User: A tryptophan sits on one of the target's helices, with a histidine, a tyrosine and an aspartate close by. The target is a DUF4186 domain-containing protein from Actinomycetes, and the binder is a 75-residue minibinder.
Target sequence: MTSSPDPRSLDQLLDALARQPFRARFHLRGRDRATAGLKGPATLRWHAYDLIAKRLAPAEPYKDGRQTPYRGHPVFVAQHATATCCRSCLQRWHGIPKGRTLTRDEHVYVVDVICHWIAREMAGGAFSGQDPCRADPDHEIS
Starting binder: QEEEEYEFPSEEIYERMARAIAELKRRNPDFDERDFIYMFYSLRYEARGVLSDEEILERVTSIFRRRIRRLRRRQ

A model of the two together, with the target as the first chain:
Amino acid sequence: MTSSPDPRSLDQLLDALARQPFRARFHLRGRDRATAGLKGPATLRWHAYDLIAKRLAPAEPYKDGRQTPYRGHPVFVAQHATATCCRSCLQRWHGIPKGRTLTRDEHVYVVDVICHWIAREMAGGAFSGQDPCRADPDHEIS
Amino acid sequence: QEEEEYEFPSEEIYERMARAIAELKRRNPDFDERDFIYMFYSLRYEARGVLSDEEILERVTSIFRRRIRRLRRRQ
Repeated sequence: MTSSPDPRSLDQLLDALARQPFRARFHLRGRDRATAGLKGPATLRWHAYDLIAKRLAPAEPYKDGRQTPYRGHPVFVAQHATATCCRSCLQRWHGIPKGRTLTRDEHVYVVDVICHWIAREMAGGAFSGQDPCRADPDHEIS
Repeated sequence: QEEEEYEFPSEEIYERMARAIAELKRRNPDFDERDFIYMFYSLRYEARGVLSDEEILERVTSIFRRRIRRLRRRQ
């Protein structure tokens, strides 16, 4: 497997993820969309590396990374839209095993997915719909 | 419970990182900036509370500069 995914591959992946109704409801809106425009793609990529290194990459992140907020930064919104919000989601939807720190290639992959979703979202029109419901079907298991 | 304030590196650190990456790319056409970035953020996480962002950047830059010296020997 290559460590640098083809943009066409990423488009196919994002289209597949958007078939899940919960994921399809996430869009950059309001303050998060404004932040994405103001910061620009280079700064957002830097932020994604930071946030992923802190919140997702460790072998056993606090609460499996399930504390990813639904809003407050464009990367957080992207994480929910792309199933990169927790280690369980990462294993289920991206085939990246839990129980170990992300490798360099996996870290780069996750950031590439996040940044590609943000870029597609910003190329589209603004959205004014309601925020998604609080329930996340992947995180309702007790 | 545990509340953690996350602080991104300053814009000055981002600018300095970009300059370091540009230097390394100029000196080694096979340099992949993603290796630099991964090492920076990995060290930043591991050394939280111990090293400043400036110290981390200097250490990572030094490692990659040293790697260029090794490549020159290996022709």
How do they fit together?

Advisor: All structures and binding effects here are computed by a prediction model, not measured in a laboratory. That tryptophan is the target's W46, and the binder's Y14, M17, I37 and Y41 gather around it. The binder's Y6 and F8 lie against the target's D50 and L51, while its D32, D35 and Y38 meet the target's R104. Each trial is compared with the parent sequence, meaning the best design so far.

User: Would D35E with Y45D tighten or loosen the binder's grip?

Advisor: Loosen it greatly, the model predicts, so the parent stays. The binder's D35 forms a salt bridge with the target's R104, and its Y45 rests on the target's K54 and P58. The variant cannot be placed reliably, and neither substitution can be blamed alone.

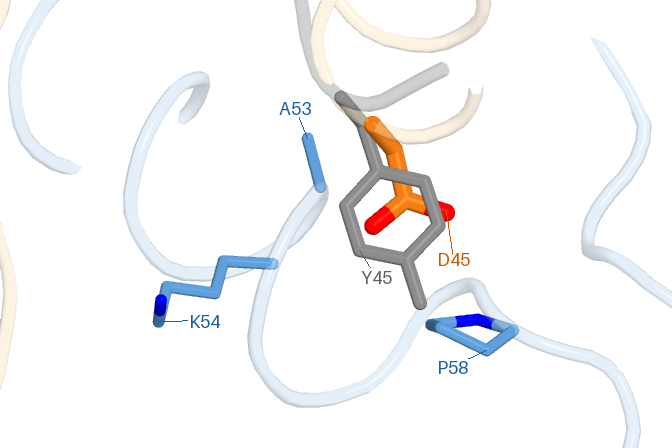
Y45D beside the target's A53, K54 and P58, with the old side chain gray, the new one orange and target residues blue. Here and below, any dashes link polar atoms that lie close in one sampled model; a bond that most other predictions lack is treated as absent in the text.

User: Is R34S beneficial, detrimental or neutral?

Advisor: Neutral in the prediction, and it is not kept. The binder's R34 hydrogen-bonds to the target's S4 and leans on V108, but also brings positive charge near R104. Serine only grazes R104 and V108, so lost contacts may be offset by reduced repulsion.

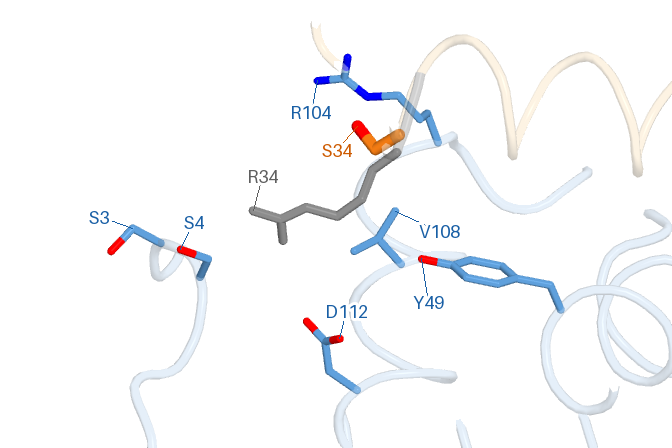
R34S with the target's S4, R104, V108 and D112.

User: Does D35A reduce affinity?

Advisor: Yes, predicted affinity falls, and the parent stands. Alanine cannot form the salt bridge to the target's R104, and no dependable binding arrangement emerges. This position seems to need something a methyl group cannot supply.

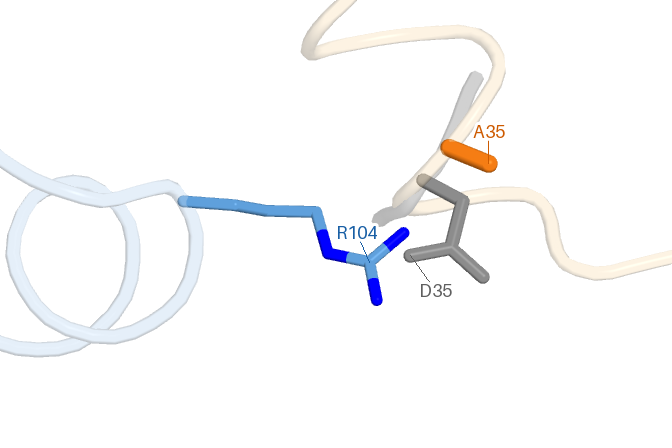
D35A beside the target's R104.

User: Would Y14W with D35E make a stronger or weaker binder?

Advisor: Much weaker, as modelled, and the pair is dropped. The binder's Y14 lies against the target's W46 and H47, but the variant's placement is too uncertain to show what a larger ring does there. D35E appears in both poor pairs, which makes it suspect without isolating it.

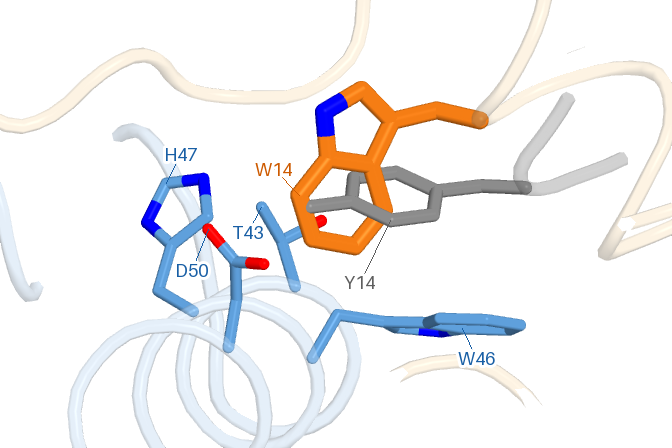
Y14W among the target's T43, W46, H47 and D50.

User: What does Y41F do to affinity?

Advisor: It raises predicted affinity greatly, and this becomes the parent sequence. Phenylalanine keeps the packing against the target's W46, Y49 and D50, giving up the hydrogen bond to W46's backbone. The binder's Y45 gains contact with the target's A53, while its Y38 loses contact with L102 and T103. The hydroxyl may cost more to bury than its bond repays.

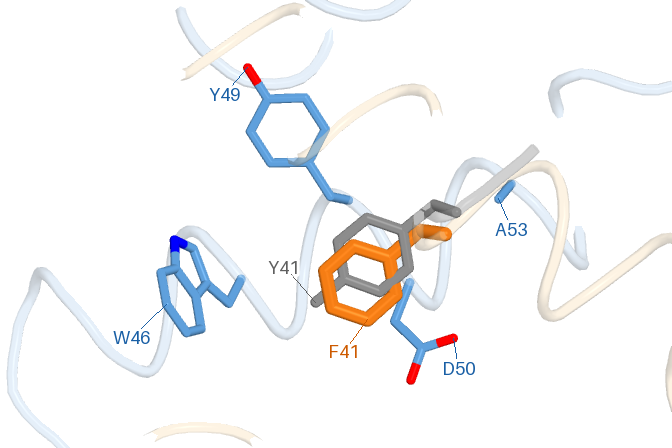
Y41F among the target's W46, Y49, D50 and A53.

User: Are Y6K, D35R and F41Q together a gain or a loss?

Advisor: A large predicted loss, so they are discarded, and the model finds no convincing complex. In the parent, the binder's Y6 touches the target's L51, D35 pairs with R104, and F41 covers W46 and Y49. Removing both rings and putting a positive charge beside R104 could all contribute.

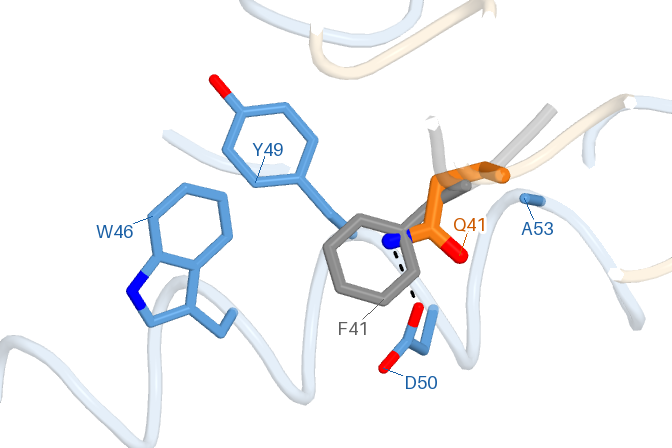
F41Q with the target's W46, Y49, D50 and A53.

User: Would A18L with F41M tighten or loosen the grip?

Advisor: It is expected to loosen it sharply, and the parent stays. The binder's residue 18 only brushes the target's W46 either way, and methionine reaches the same target residues as F41. The binder's Y45 loses the target's A53, but that hardly explains the drop. A flat ring may fit better than a flexible chain, though A18L could also be responsible.

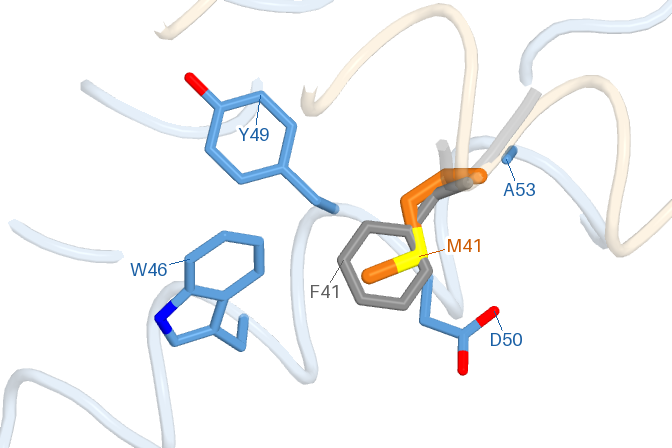
F41M against the target's W46, Y49, D50 and A53.

User: Which label suits F8M: beneficial, detrimental or neutral?

Advisor: Strongly detrimental in the model, so F8 stays. From a binder loop, its ring spans the target's H47, D50, L51 and H73, whereas methionine retains only H47. With nothing else changed, this suggests that the ring's shape matters and being hydrophobic is not enough.

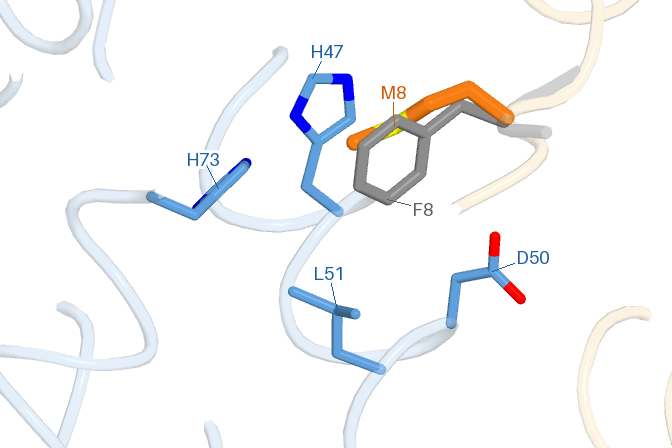
F8M with the target's H47, D50, L51 and H73.

User: Do E2L, D32Q and Y38F together reduce affinity?

Advisor: Yes, computed affinity drops steeply, and the set is not adopted. The binder's residue 2 has no lasting target contact in either form, and F38 still rests on the target's R104 and H107. Q32 gives up D32's salt bridge to R104, the most visible loss, though not an isolated cause.

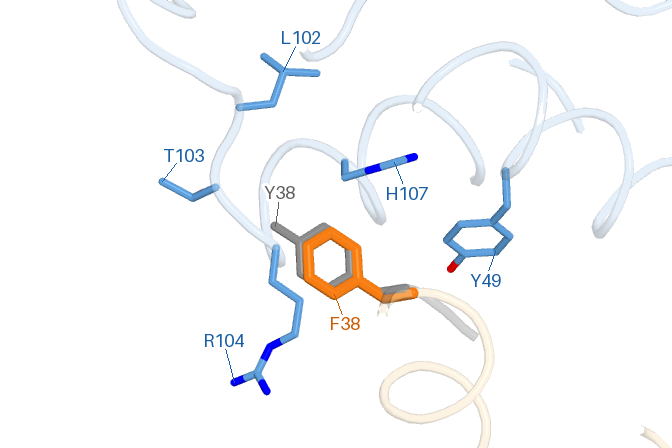
Y38F near the target's Y49, R104 and H107.

User: With Y38W and Y45A, is the binder stronger or weaker?

Advisor: Stronger, by prediction, and both enter the parent sequence. The binder's W38 keeps the packing on the target's R104 and H107 and adds a hydrogen bond to H107. Its A45 still touches the target's A53 and K54 but no longer reaches P58. A broad indole plausibly suits the flat arginine and histidine groups, although the credit belongs to the pair.

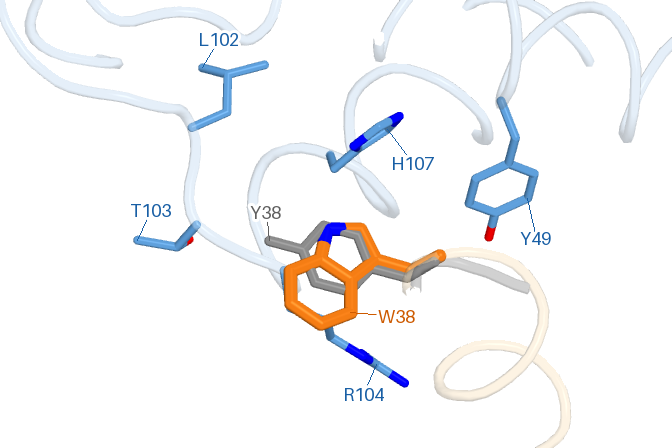
Y38W near the target's Y49, R104 and H107.

User: What do E3V, R34Y and F41Q do to affinity?

Advisor: They reduce predicted affinity severely and are left out. In the parent, the binder's E3 skims the target's R55 and P69, R34 bonds to S4, and F41 covers W46 and Y49. The variant has no trustworthy placement. A polar amide replacing F41 is a plausible cause, but it again has company.

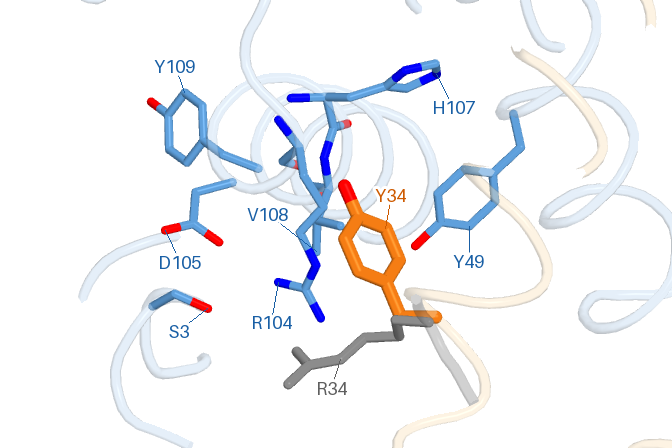
R34Y, with the variant overlaid on the earlier design's pose, near the target's Y49, R104, H107 and V108.

User: Would F41N with S42P be a gain or a loss?

Advisor: A heavy loss in the prediction, so the parent holds. The binder's F41 packs against the target's W46, Y49 and D50, while its S42 just brushes A53 and H107. The variant's position is unresolved. Asparagine removes the ring and proline tends to disrupt helices, so either could be at fault.

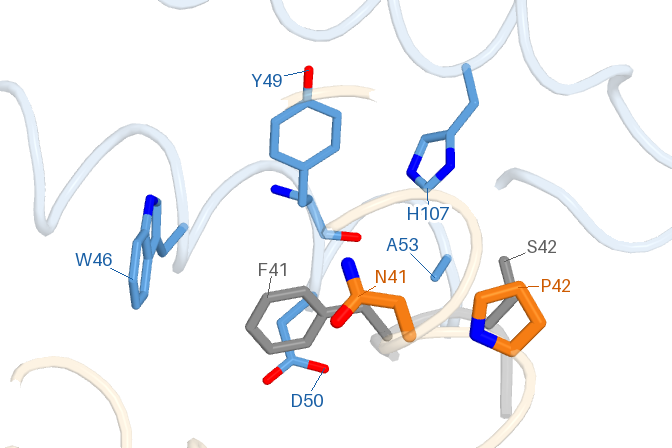
F41N and S42P with the target's W46, Y49, D50, A53 and H107.

User: Would S42T tighten or loosen the grip?

Advisor: Probably neither, according to the model, and S42 remains. Threonine makes the same glancing contact with the target's A53 and H107, so its extra methyl apparently finds little to do.

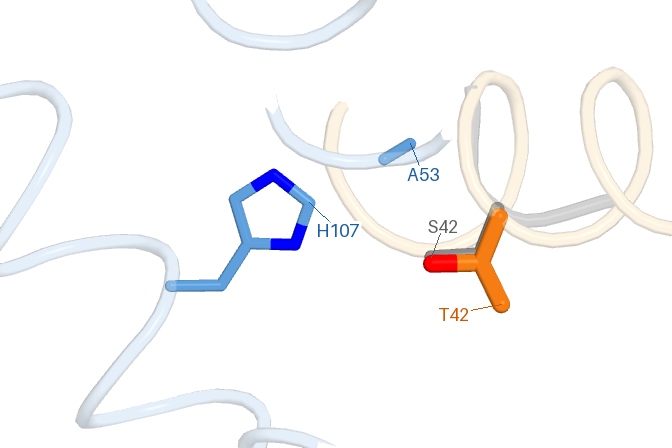
S42T beside the target's A53 and H107.

User: Is F8Y with W38D beneficial, detrimental or neutral?

Advisor: Highly detrimental, as computed, and neither is kept. The binder's F8 nestles among the target's H47, D50, L51 and H73, and its W38 lies on R104 and H107. No reliable complex is predicted for the variant. Aspartate removes a broad packing surface and tyrosine adds a hydroxyl to a partly nonpolar patch, but their effects cannot be separated.

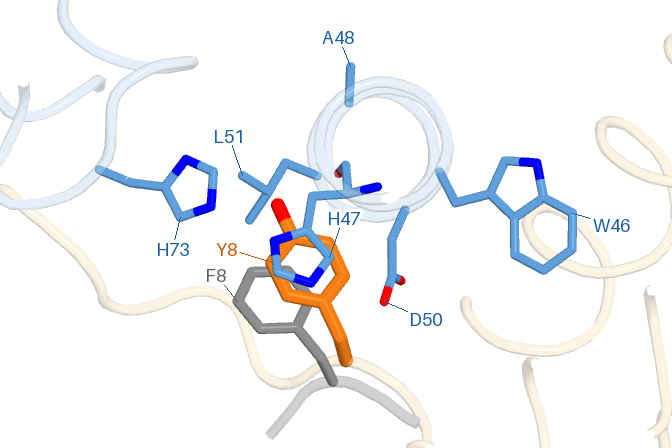
F8Y, with the variant overlaid on the earlier design's pose, among the target's H47, D50, L51 and H73.

User: Does Y6W reduce affinity?

Advisor: No, predicted affinity seems steady, and Y6 stays. The binder's tyrosine hydrogen-bonds to the target's D50 and touches L51 and K54, while tryptophan keeps only L51. Those lost contacts appear dispensable.

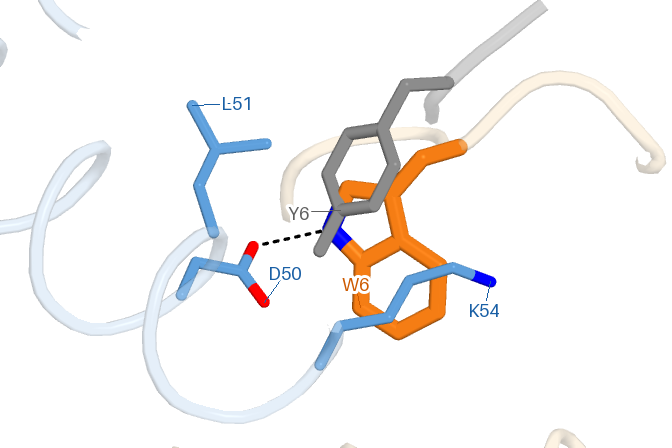
Y6W with the target's D50, L51 and K54.

User: Do E2L, E7G and I37A together make a stronger or weaker binder?

Advisor: Stronger in the model, and all three join the parent sequence. Neither binder glutamate has a stable target contact, but L2 now rests on the target's H73, and G7's backbone hydrogen-bonds to K54. The binder's A37 keeps the target's Y49 but loses W46, as does its I21. New salt bridges join the binder's E3 to the target's K39 and the binder's R34 to the target's D112. Glycine may let the loop settle differently, though no substitution is isolated.

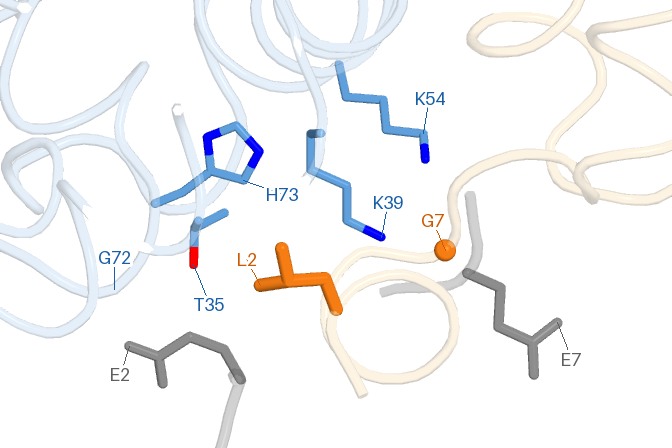
E2L and E7G, with the old binder overlaid on the new pose, near the target's K39, K54 and H73.

User: What does D35N do to affinity?

Advisor: It leaves predicted affinity about the same, and D35 is retained. Asparagine rests against the target's R104 without a salt bridge. The binder's D32 loses its bridge too, while its R34 no longer sits close to R104's like charge. Given the earlier alanine result, an aspartate-sized polar group may matter more than charge, although the parents differ.

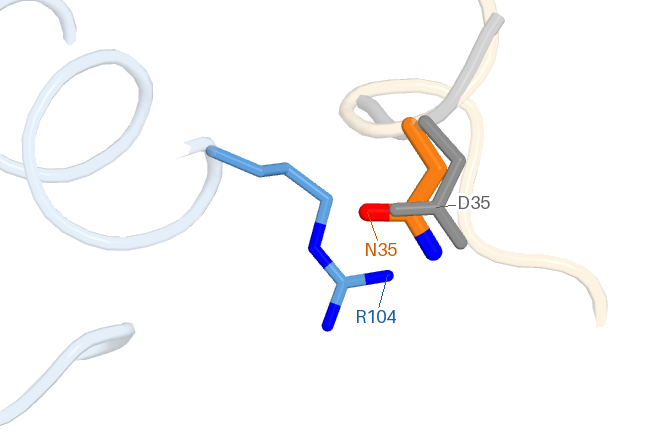
D35N beside the target's R104.

User: Is R44K a gain or a loss?

Advisor: Neither, in the prediction, so R44 stays. The binder's arginine forms a salt bridge with the target's D50, whereas lysine simply lies against it. Both sit near the target's positive K54, which may limit what the bridge is worth.

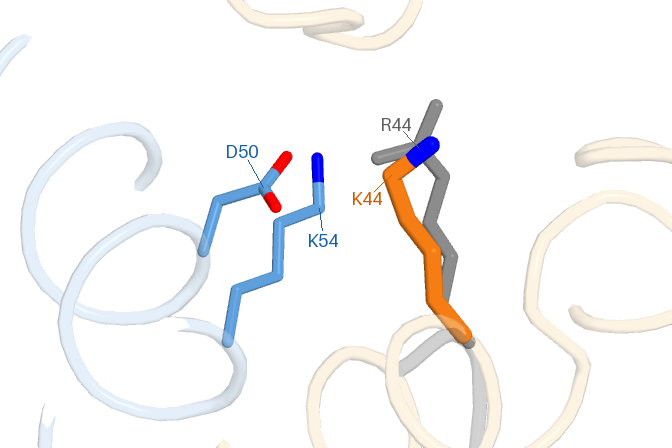
R44K with the target's D50 and K54.

User: Would Y14Q, D35L and A37I tighten or loosen the grip?

Advisor: Loosen it, the model predicts, and they are not carried forward. The binder's Q14 keeps the target's W46 but loses Y14's packing and hydrogen bond with H47. Its L35 touches the target's R104, with the bridges from positions 32 and 35 gone. The binder's I37 regains the target's W46, and its W38 picks up Y49 and a bond to H107. Since D35N sheds the same bridges harmlessly, the lost ring or leucine's nonpolar character seems a likelier cause.

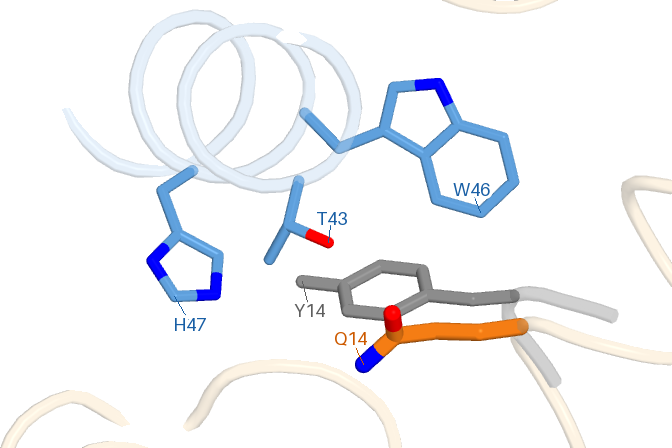
Y14Q with the target's T43, W46 and H47.

User: Which design is best overall, and what does this target want?

Advisor: The best carries E2L, E7G, I37A, Y38W, Y41F and Y45A. It is predicted to bind far better than the start, with a confidently modelled interface.
Final binder: QLEEEYGFPSEEIYERMARAIAELKRRNPDFDERDFAWMFFSLRAEARGVLSDEEILERVTSIFRRRIRRLRRRQ

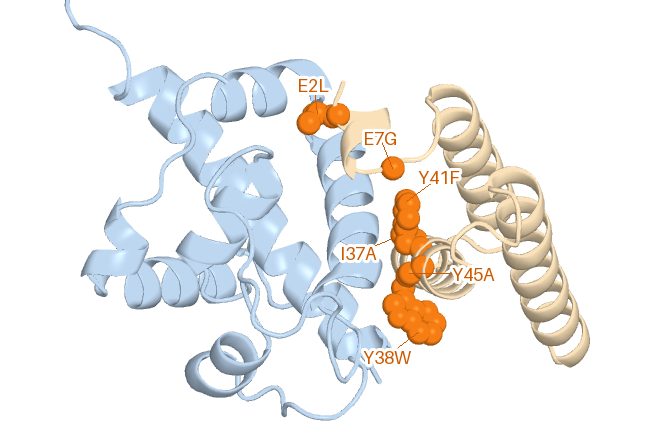
The whole final complex, with the target pale blue, the binder pale orange and side chains that differ from the start as orange spheres.

The predictions favor aromatic rings at the main contacts. The clearest cases are phenylalanine at binder position 41, against the target's W46, Y49 and D50, and at position 8, among the target's H47, D50, L51 and H73. The best design also holds the binder's Y14 against the target's W46 and H47, and its W38 against R104 and H107, though these are tested only in combinations.

Near the target's R104, they favor aspartate or asparagine at binder position 35. The binder's L2, G7 and A37 are supported as a group, and its A45 alongside W38. Binder positions 6, 34, 42 and 44 tolerate the single substitutions tried.

They argue against methionine at binder position 8, alanine at 35 and tyrosine's hydroxyl at 41. With less certainty, because other substitutions accompany them, they also discourage glutamate, arginine or leucine at 35, glutamine at 32, and giving up the ring at 14, 38 or 41.